A glutamate projecting from a loop of the target, ribosomal RNA small subunit methyltransferase G from Betaproteobacteria, was the landmark of this site. The binder set against it was a 121-residue nanobody. Structures and changes in binding alike were predicted by computer, and none was measured at the bench.

Target sequence: MGLQLSPQALEQLGLLLQLLAKWNRVHNLTSLAESRWVSHHLLDSLSIVSILPDGRLIDVGSGGGFPGLPVAIAEPNREIVLLDSSHKKTAFLRQAVAELGLANVAVETARSESYRPEAAFDVVVSRAFSDLKSFLTLAGHLCREGGTLLAMKGAMPRGELDELPPGAVRQTVQLEVPMIDAQRHAVFLNPPAARIG

Starting nanobody: QVQLVESGGALVQPGGSLRLSCAASGFTSSTYFMRWYRQAPGKEREWVAGINLDNGLTKYEDSVKGRFTISRDDARNTVYLQMNSLKPEDTAVYYCAKGGSGGYSSSYAYWGQGTQVTVSS

The two are predicted to dock like this:
Amino acid sequence: MGLQLSPQALEQLGLLLQLLAKWNRVHNLTSLAESRWVSHHLLDSLSIVSILPDGRLIDVGSGGGFPGLPVAIAEPNREIVLLDSSHKKTAFLRQAVAELGLANVAVETARSESYRPEAAFDVVVSRAFSDLKSFLTLAGHLCREGGTLLAMKGAMPRGELDELPPGAVRQTVQLEVPMIDAQRHAVFLNPPAARIG
Amino acid sequence: QVQLVESGGALVQPGGSLRLSCAASGFTSSTYFMRWYRQAPGKEREWVAGINLDNGLTKYEDSVKGRFTISRDDARNTVYLQMNSLKPEDTAVYYCAKGGSGGYSSSYAYWGQGTQVTVSS
């Protein structure tokens, strides 16, 4: 993937997996087998770093912190908010941020549709939504005008793309994720237009 | 109205100290990140220090590390920049910003009007 990580970033990623293992025994933060965490959590999350637009980022439905925490580790100067409605998941996220020393990461416990930040974000990312229409509907307001929503998908979501309003889709990018044989895609969406009464 | 008001800028001798304040008002949600920037005449605005109000972690630009300290008073919705061992190259207009971008973004950060710090030999 061509991404160069500092020794500190590699140490932080390793510690993240240790923390996830400890917490997952009690809280079921991920159903994914531990043998797949490097490929399907870390490398999958890091695959978008080189294509992220500049600016403030929110990870909606962050769960165990993917993609938000690997992105924050790889880009320590980017302001990132991790959003999840589950108190158990955000308790883990807060502990992880503290133990990793991530000054660039804040955690918010809220439903995406109800969260009203004072300033909208430049980049809204999610791996958590089952479809693109729901992503735009429930999280589109978090993205500033001219900003980017980025959905992480497996297979090319052709049917979902066809259901979106004209101008909503900016582009789709096939991701190269080491150690994953399945297709991975990033879908870049424009935020919803201003309301029309 | 969202407002950020900087204060505490002054003329000081090299080696001196100042404490800048950034009072925030008009915000309706929690503030996670507060940052100090500075702009010398004819230069681009540069990041100086930041504080994560969610967890208290701080970061500093290398040239000020060890000399400047960012802190907060949540009861007064105010962030401070304690500047010690001031040098002529610290001369600038100092700005605080809420919700500032990470890096190159022209994000919707709220900026104050700035406070002038002059370090004259």

Numbering runs sequentially along each chain, with no antibody scheme. The glutamate was target E118, and the nanobody's CDR1 and CDR3 loops met around it. CDR1 also lay across the target strands bearing E79 and A106, while CDR2 covered the neighbouring loop around target A103.

The first variant made the replacement S30R in CDR1, where the serine had no lasting contact with the target. Under this variant, interaction with the target was predicted to be favoured, and it became the baseline. The arginine only grazed target E108, so the gain may have come from placing a positive charge near an acidic side chain.

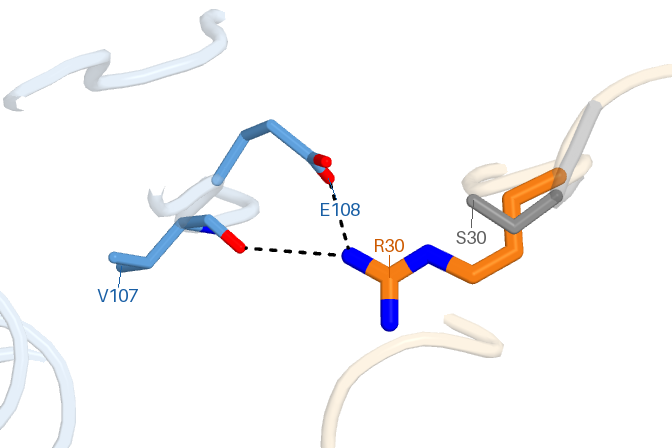
Binder S30R beside target V107 and E108, with the old side chain in gray, the new one in orange and target residues in blue. Dashes in these pictures mark polar contacts in a single prediction; the text counts only contacts that most of the models share.

R35S replaced a binder arginine that formed a salt bridge with target E79. In the computational screen, it was predicted to leave binding about unchanged, and the baseline stood. The serine made no persistent contact, but binder K98 gained a salt bridge to target E118 and binder Y108 settled against target A119, which may have offset the loss.

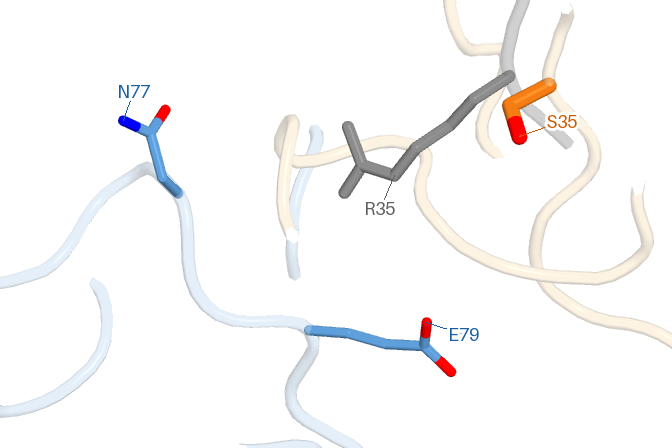
Binder R35S with target N77 and E79.

Next, F27G, L57V and S105Y were made together. Binder F27 had rested on target E118, L57 had covered target G101, L102 and A103, and S105 had brushed target G55 and D122. The predicted outcome for binding was a steep decline, and the variant was dropped. It could not be placed reliably on the target, leaving no new contacts to read. Shrinking two packing side chains was a plausible cause, though no single replacement could be blamed.

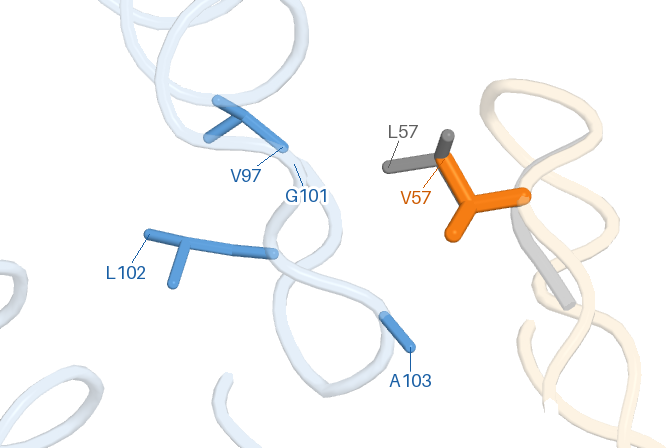
Binder L57V with target V97, G101, L102 and A103.

Another variant combined R30A, N52H and Y104F. Binder N52 lay against target A103 and hydrogen-bonded to the backbone of A103 and V105, while R30 grazed target E108 and Y104 grazed target D54 and N77. The computed effect on binding was severely detrimental, and the baseline stayed. No trustworthy complex emerged. Bonds to a backbone demand precise geometry, which a histidine ring might not reproduce, but the other replacements may also have contributed.

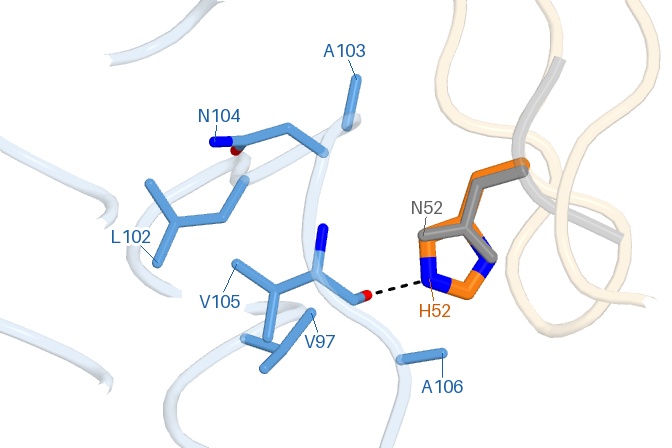
Binder N52H with target V97 and the stretch from L102 to A106.

T58M changed a CDR2 threonine that only just reached target A103. The binder with T58M was predicted to be a hit comparable to the baseline, and the replacement was not kept. Methionine found no stable partner on the target, suggesting that this side chain lay outside the working interface.

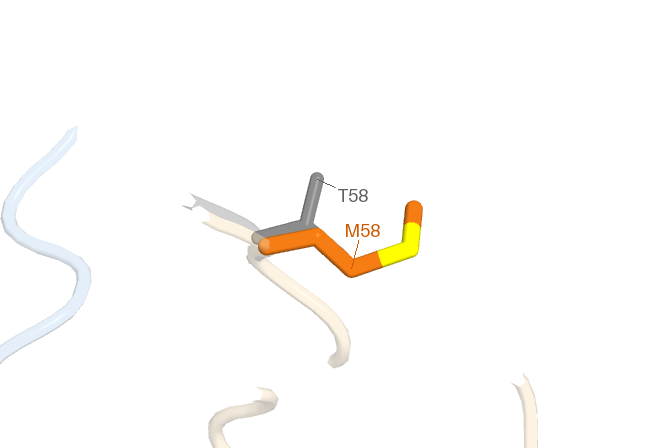
Binder T58M, with no target residue near enough to be drawn.

F27H, N52V and G100H came as a set. They altered the binder's ring on target E118, its asparagine bonded to the backbone of target A103 and V105, and a glycine skimming target R56 and E79. Owing to these replacements, the complex was predicted to weaken greatly, and they were discarded. Its arrangement was too uncertain to interpret. Valine's side chain cannot hydrogen-bond, which again cast suspicion on the loss of N52 without isolating it.

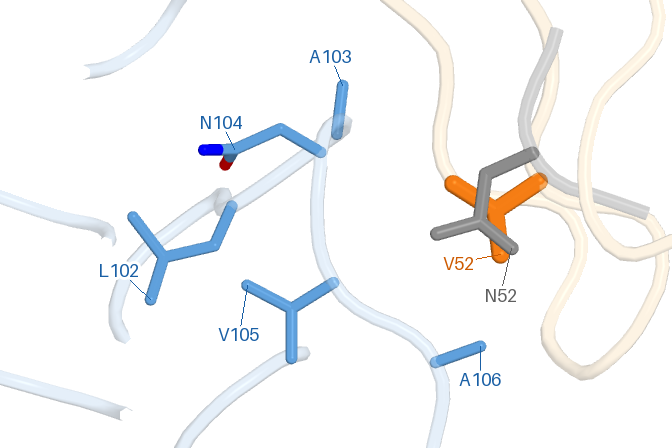
Binder N52V with target L102, A103, N104, V105 and A106.

F33H replaced a CDR1 phenylalanine that lay across target E79, N104, V105 and A106. Under this variant, interaction was predicted to be strongly disfavoured, and F33 was retained. No dependable binding geometry was found, and here one replacement was responsible. Histidine is also a flat ring, but smaller and more polar, so this patch probably needed phenylalanine's broad nonpolar face.

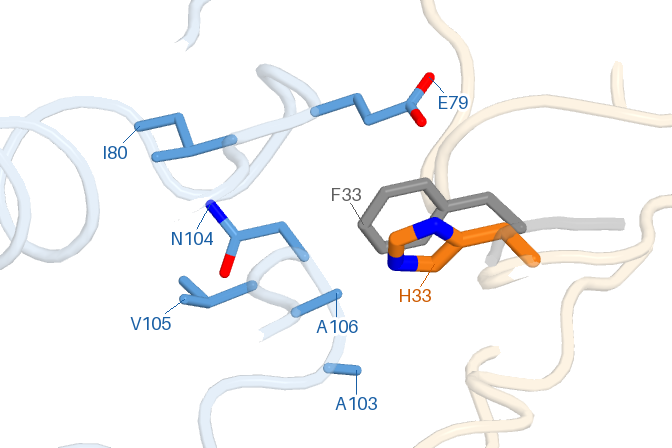
Binder F33H with target E79, I80 and A103 through A106.

T28K, S29H and R35W were then tried together. Binder T28 and S29 both held target E118 through backbone and side-chain hydrogen bonds, and R35 paired with target E79. In the screen, the combination was predicted to strengthen binding, and it became the baseline.

K28 and H29 kept their backbone bonds to target E118. The histidine also spread over target R116, P117 and E118 and bonded to the backbone of R116. W35 lay against target E79 and hydrogen-bonded to it, while binder N55 lost a bond to the backbone of target V105. Broader packing by the new rings may have outweighed the lost polar contacts, although the credit belonged to the group.

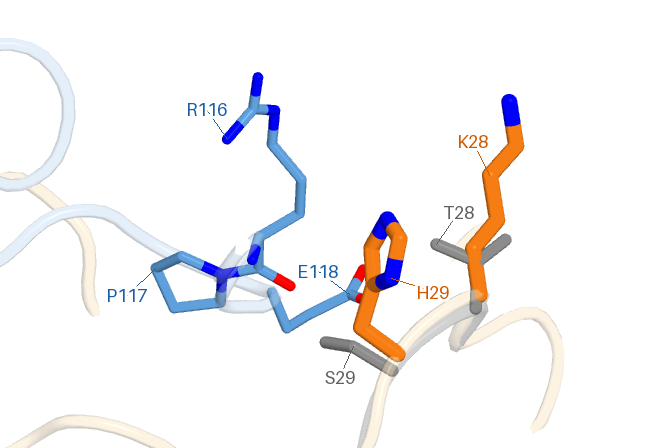
Binder S29H and T28K with target R116, P117 and E118.

A paired change was made to the binder: T58V, at the threonine just within reach of target A103, and Y110W, at a CDR3 tyrosine resting on target E118. The predicted outcome was an improvement, and both were carried forward. V58 remained marginal, whereas W110 covered target A119 as well as E118, and binder S101 gained a hydrogen bond to the backbone of target N77. The larger ring seemed the likelier contributor, but it was not tested alone.

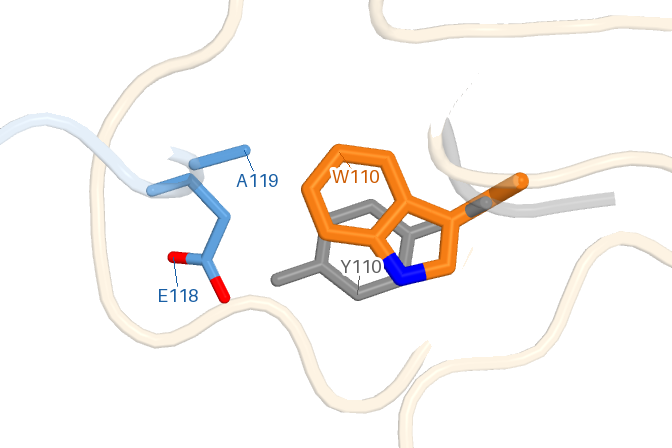
Binder Y110W with target E118 and A119.

Y32L and Y104H replaced two binder tyrosines. Y32 sat on target V81 and A106 and hydrogen-bonded to target E108 and Y115, while Y104 leaned on target D54. The effect on predicted binding was detrimental, and neither was kept. Leucine touched target A106 and E108 without those hydrogen bonds, and H104 scarcely reached target D54. Binder T31 also lost contact with target E118, and binder G100 its backbone bond to target E79. Tyrosine's pairing of a ring with a hydroxyl probably suited the partly polar surface at position 32, though either replacement could have mattered.

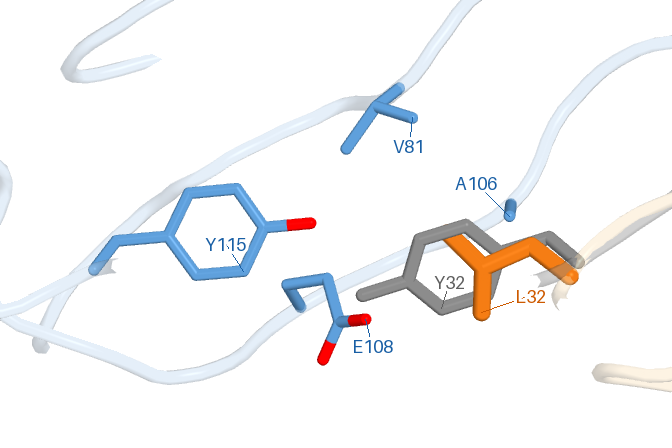
Binder Y32L with target V81, A106, E108 and Y115.

S101Y enlarged the CDR3 serine that bonded to the backbone of target N77. The binder with S101Y was predicted to be a weaker hit than the baseline and was set aside. The tyrosine hydrogen-bonded to target N77 and pressed against N77 and E79, but binder G100 lost its backbone bond to target E79. Fitting the rigid ring may have cost the loop more than the new contacts repaid.

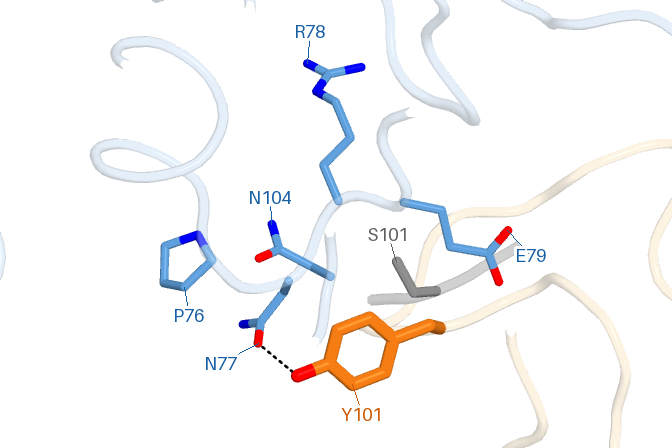
Binder S101Y with target P76, N77, R78, E79 and N104.

N52M, D54N and G99H followed. Binder N52 held the backbone of target A103 and V105, and G99 lightly met target R56 and E79. The binder's own D54 formed a salt bridge with target R94, lay on A106 and bonded to the backbone of V107. Owing to these replacements, the modelled complex weakened sharply, and the baseline stood. No reliable placement was obtained. Removing both an amide and a charge from CDR2 could have undone its polar contacts, and histidine may have crowded CDR3.

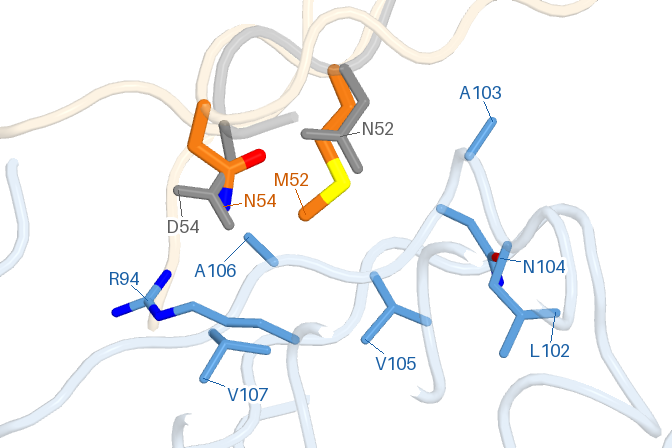
Binder N52M and D54N, laid onto the earlier design's pose, with target R94 and L102 through V107.

S101M returned to the binder serine bonded to the backbone of target N77. Under this variant, interaction was predicted to be favoured, and it became the baseline. Methionine traded the hydrogen bond for packing against target N77. The bond from binder G100 to target E79 vanished here too, so its loss alone could not explain the tyrosine result. A flexible chain perhaps fitted where a rigid ring was awkward.

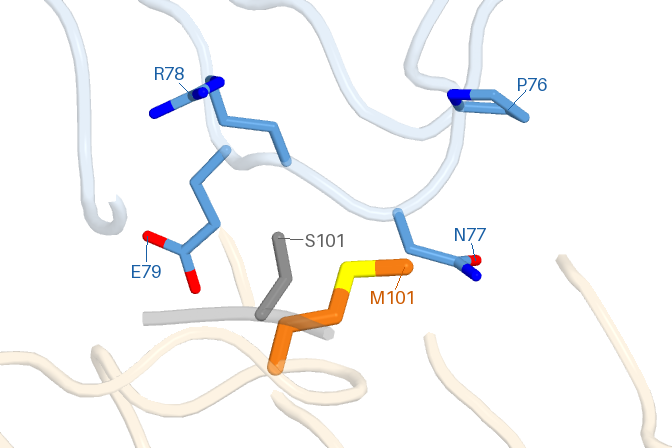
Binder S101M with target P76, N77, R78 and E79.

S106G removed a CDR3 side chain that lay against target R56 and hydrogen-bonded to target D122. The screen predicted essentially unchanged binding, and the serine stayed. Glycine kept only a faint contact with target D122. The serine's bond was probably worth little, as is common when water can take the place of either partner.

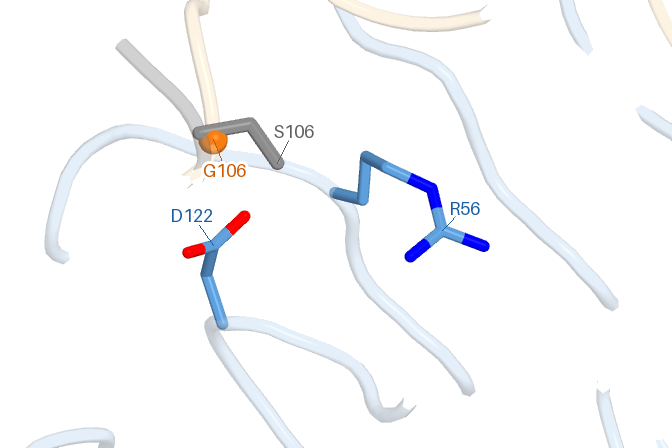
Binder S106G with target R56 and D122.

A single change was made in CDR1: F27L, at the ring resting on target E118. The predicted outcome for binding was a decline, so F27 remained. Leucine hardly reached that glutamate, binder H29 lost its backbone bond to it, and binder T31 no longer lay against it. Binder G99 also lost a backbone bond to target E79, and a new salt bridge from binder K98 to target E118 did not compensate. The ring may have helped hold its neighbours in position.

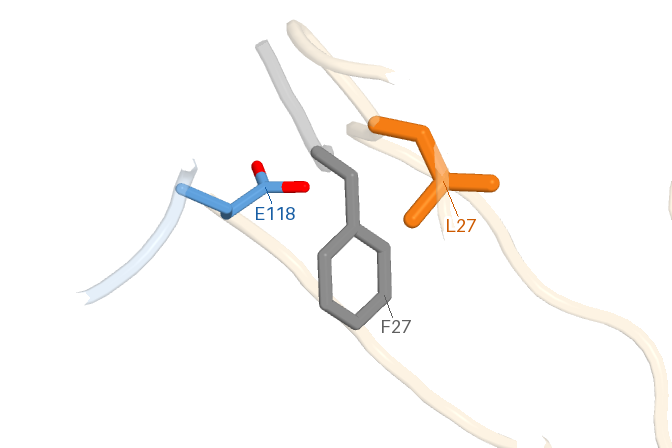
Binder F27L with target E118.

L57F, G99Y and Y104Q were introduced together. Binder L57 covered target G101 to A103, G99 bonded through its backbone to target E79, and Y104 lay along target D54, N77 and R78. The computed effect on binding was detrimental, and the set was not adopted. F57 added contact with target A98, and Y99 met target R56 and A119 in place of the backbone bond. Q104 merely brushed target G55, and binder S106 lost its hold on target R56 and D122. Since S106G had been tolerated, disruption at positions 99 and 104 seemed the likelier cause.

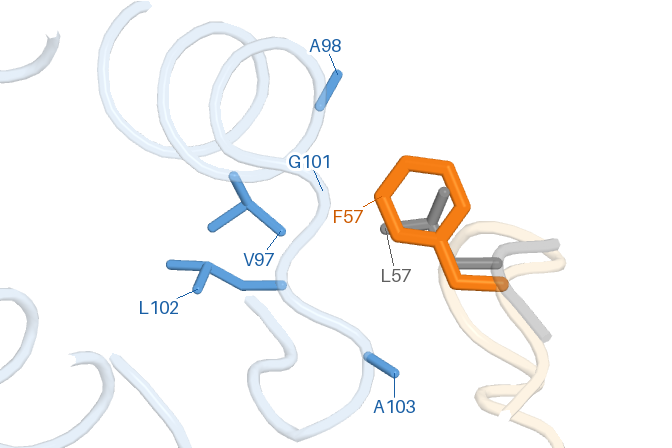
Binder L57F with target V97, A98, G101, L102 and A103.

The best design overall was the baseline established by S101M, carrying T28K, S29H, S30R, R35W, T58V, S101M and Y110W. It was predicted to bind far better than the starting nanobody, and its interface was modelled with confidence.

Final sequence: QVQLVESGGALVQPGGSLRLSCAASGFKHRTYFMWWYRQAPGKEREWVAGINLDNGLVKYEDSVKGRFTISRDDARNTVYLQMNSLKPEDTAVYYCAKGGMGGYSSSYAWWGQGTQVTVSS

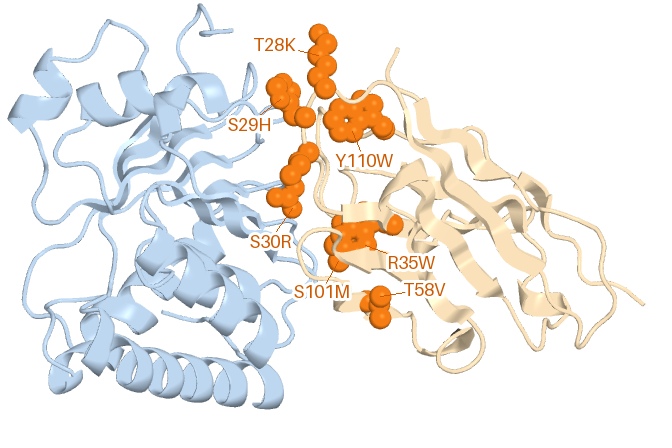
The whole final complex, with the target in pale blue, the binder in pale orange and side chains that differ from the start as orange spheres.

The predictions favoured a binder that surrounded target E118, using backbone hydrogen bonds from positions 28 and 29 and rings at F27, H29 and W110. Across the target strands, they favoured a nonpolar phenylalanine at binder position 33, a tyrosine at 32, and an arginine at 30, which ended in a salt bridge with target E108. Tryptophan was accommodated at binder position 35, where a salt bridge to target E79 appeared dispensable. In CDR2, the best design kept the short polar N52 and D54 against the target backbone, with L57 packing alongside. In CDR3, it had flexible M101 against target N77 and retained G99 and Y104, while binder positions 58 and 106 tolerated change.

The clearest things to avoid, each tested alone, were histidine at binder position 33, leucine at 27 and tyrosine at 101. Every variant that replaced binder N52 also fared far worse, always alongside other replacements, so the predictions favoured leaving that asparagine and its bonds to the target backbone in place.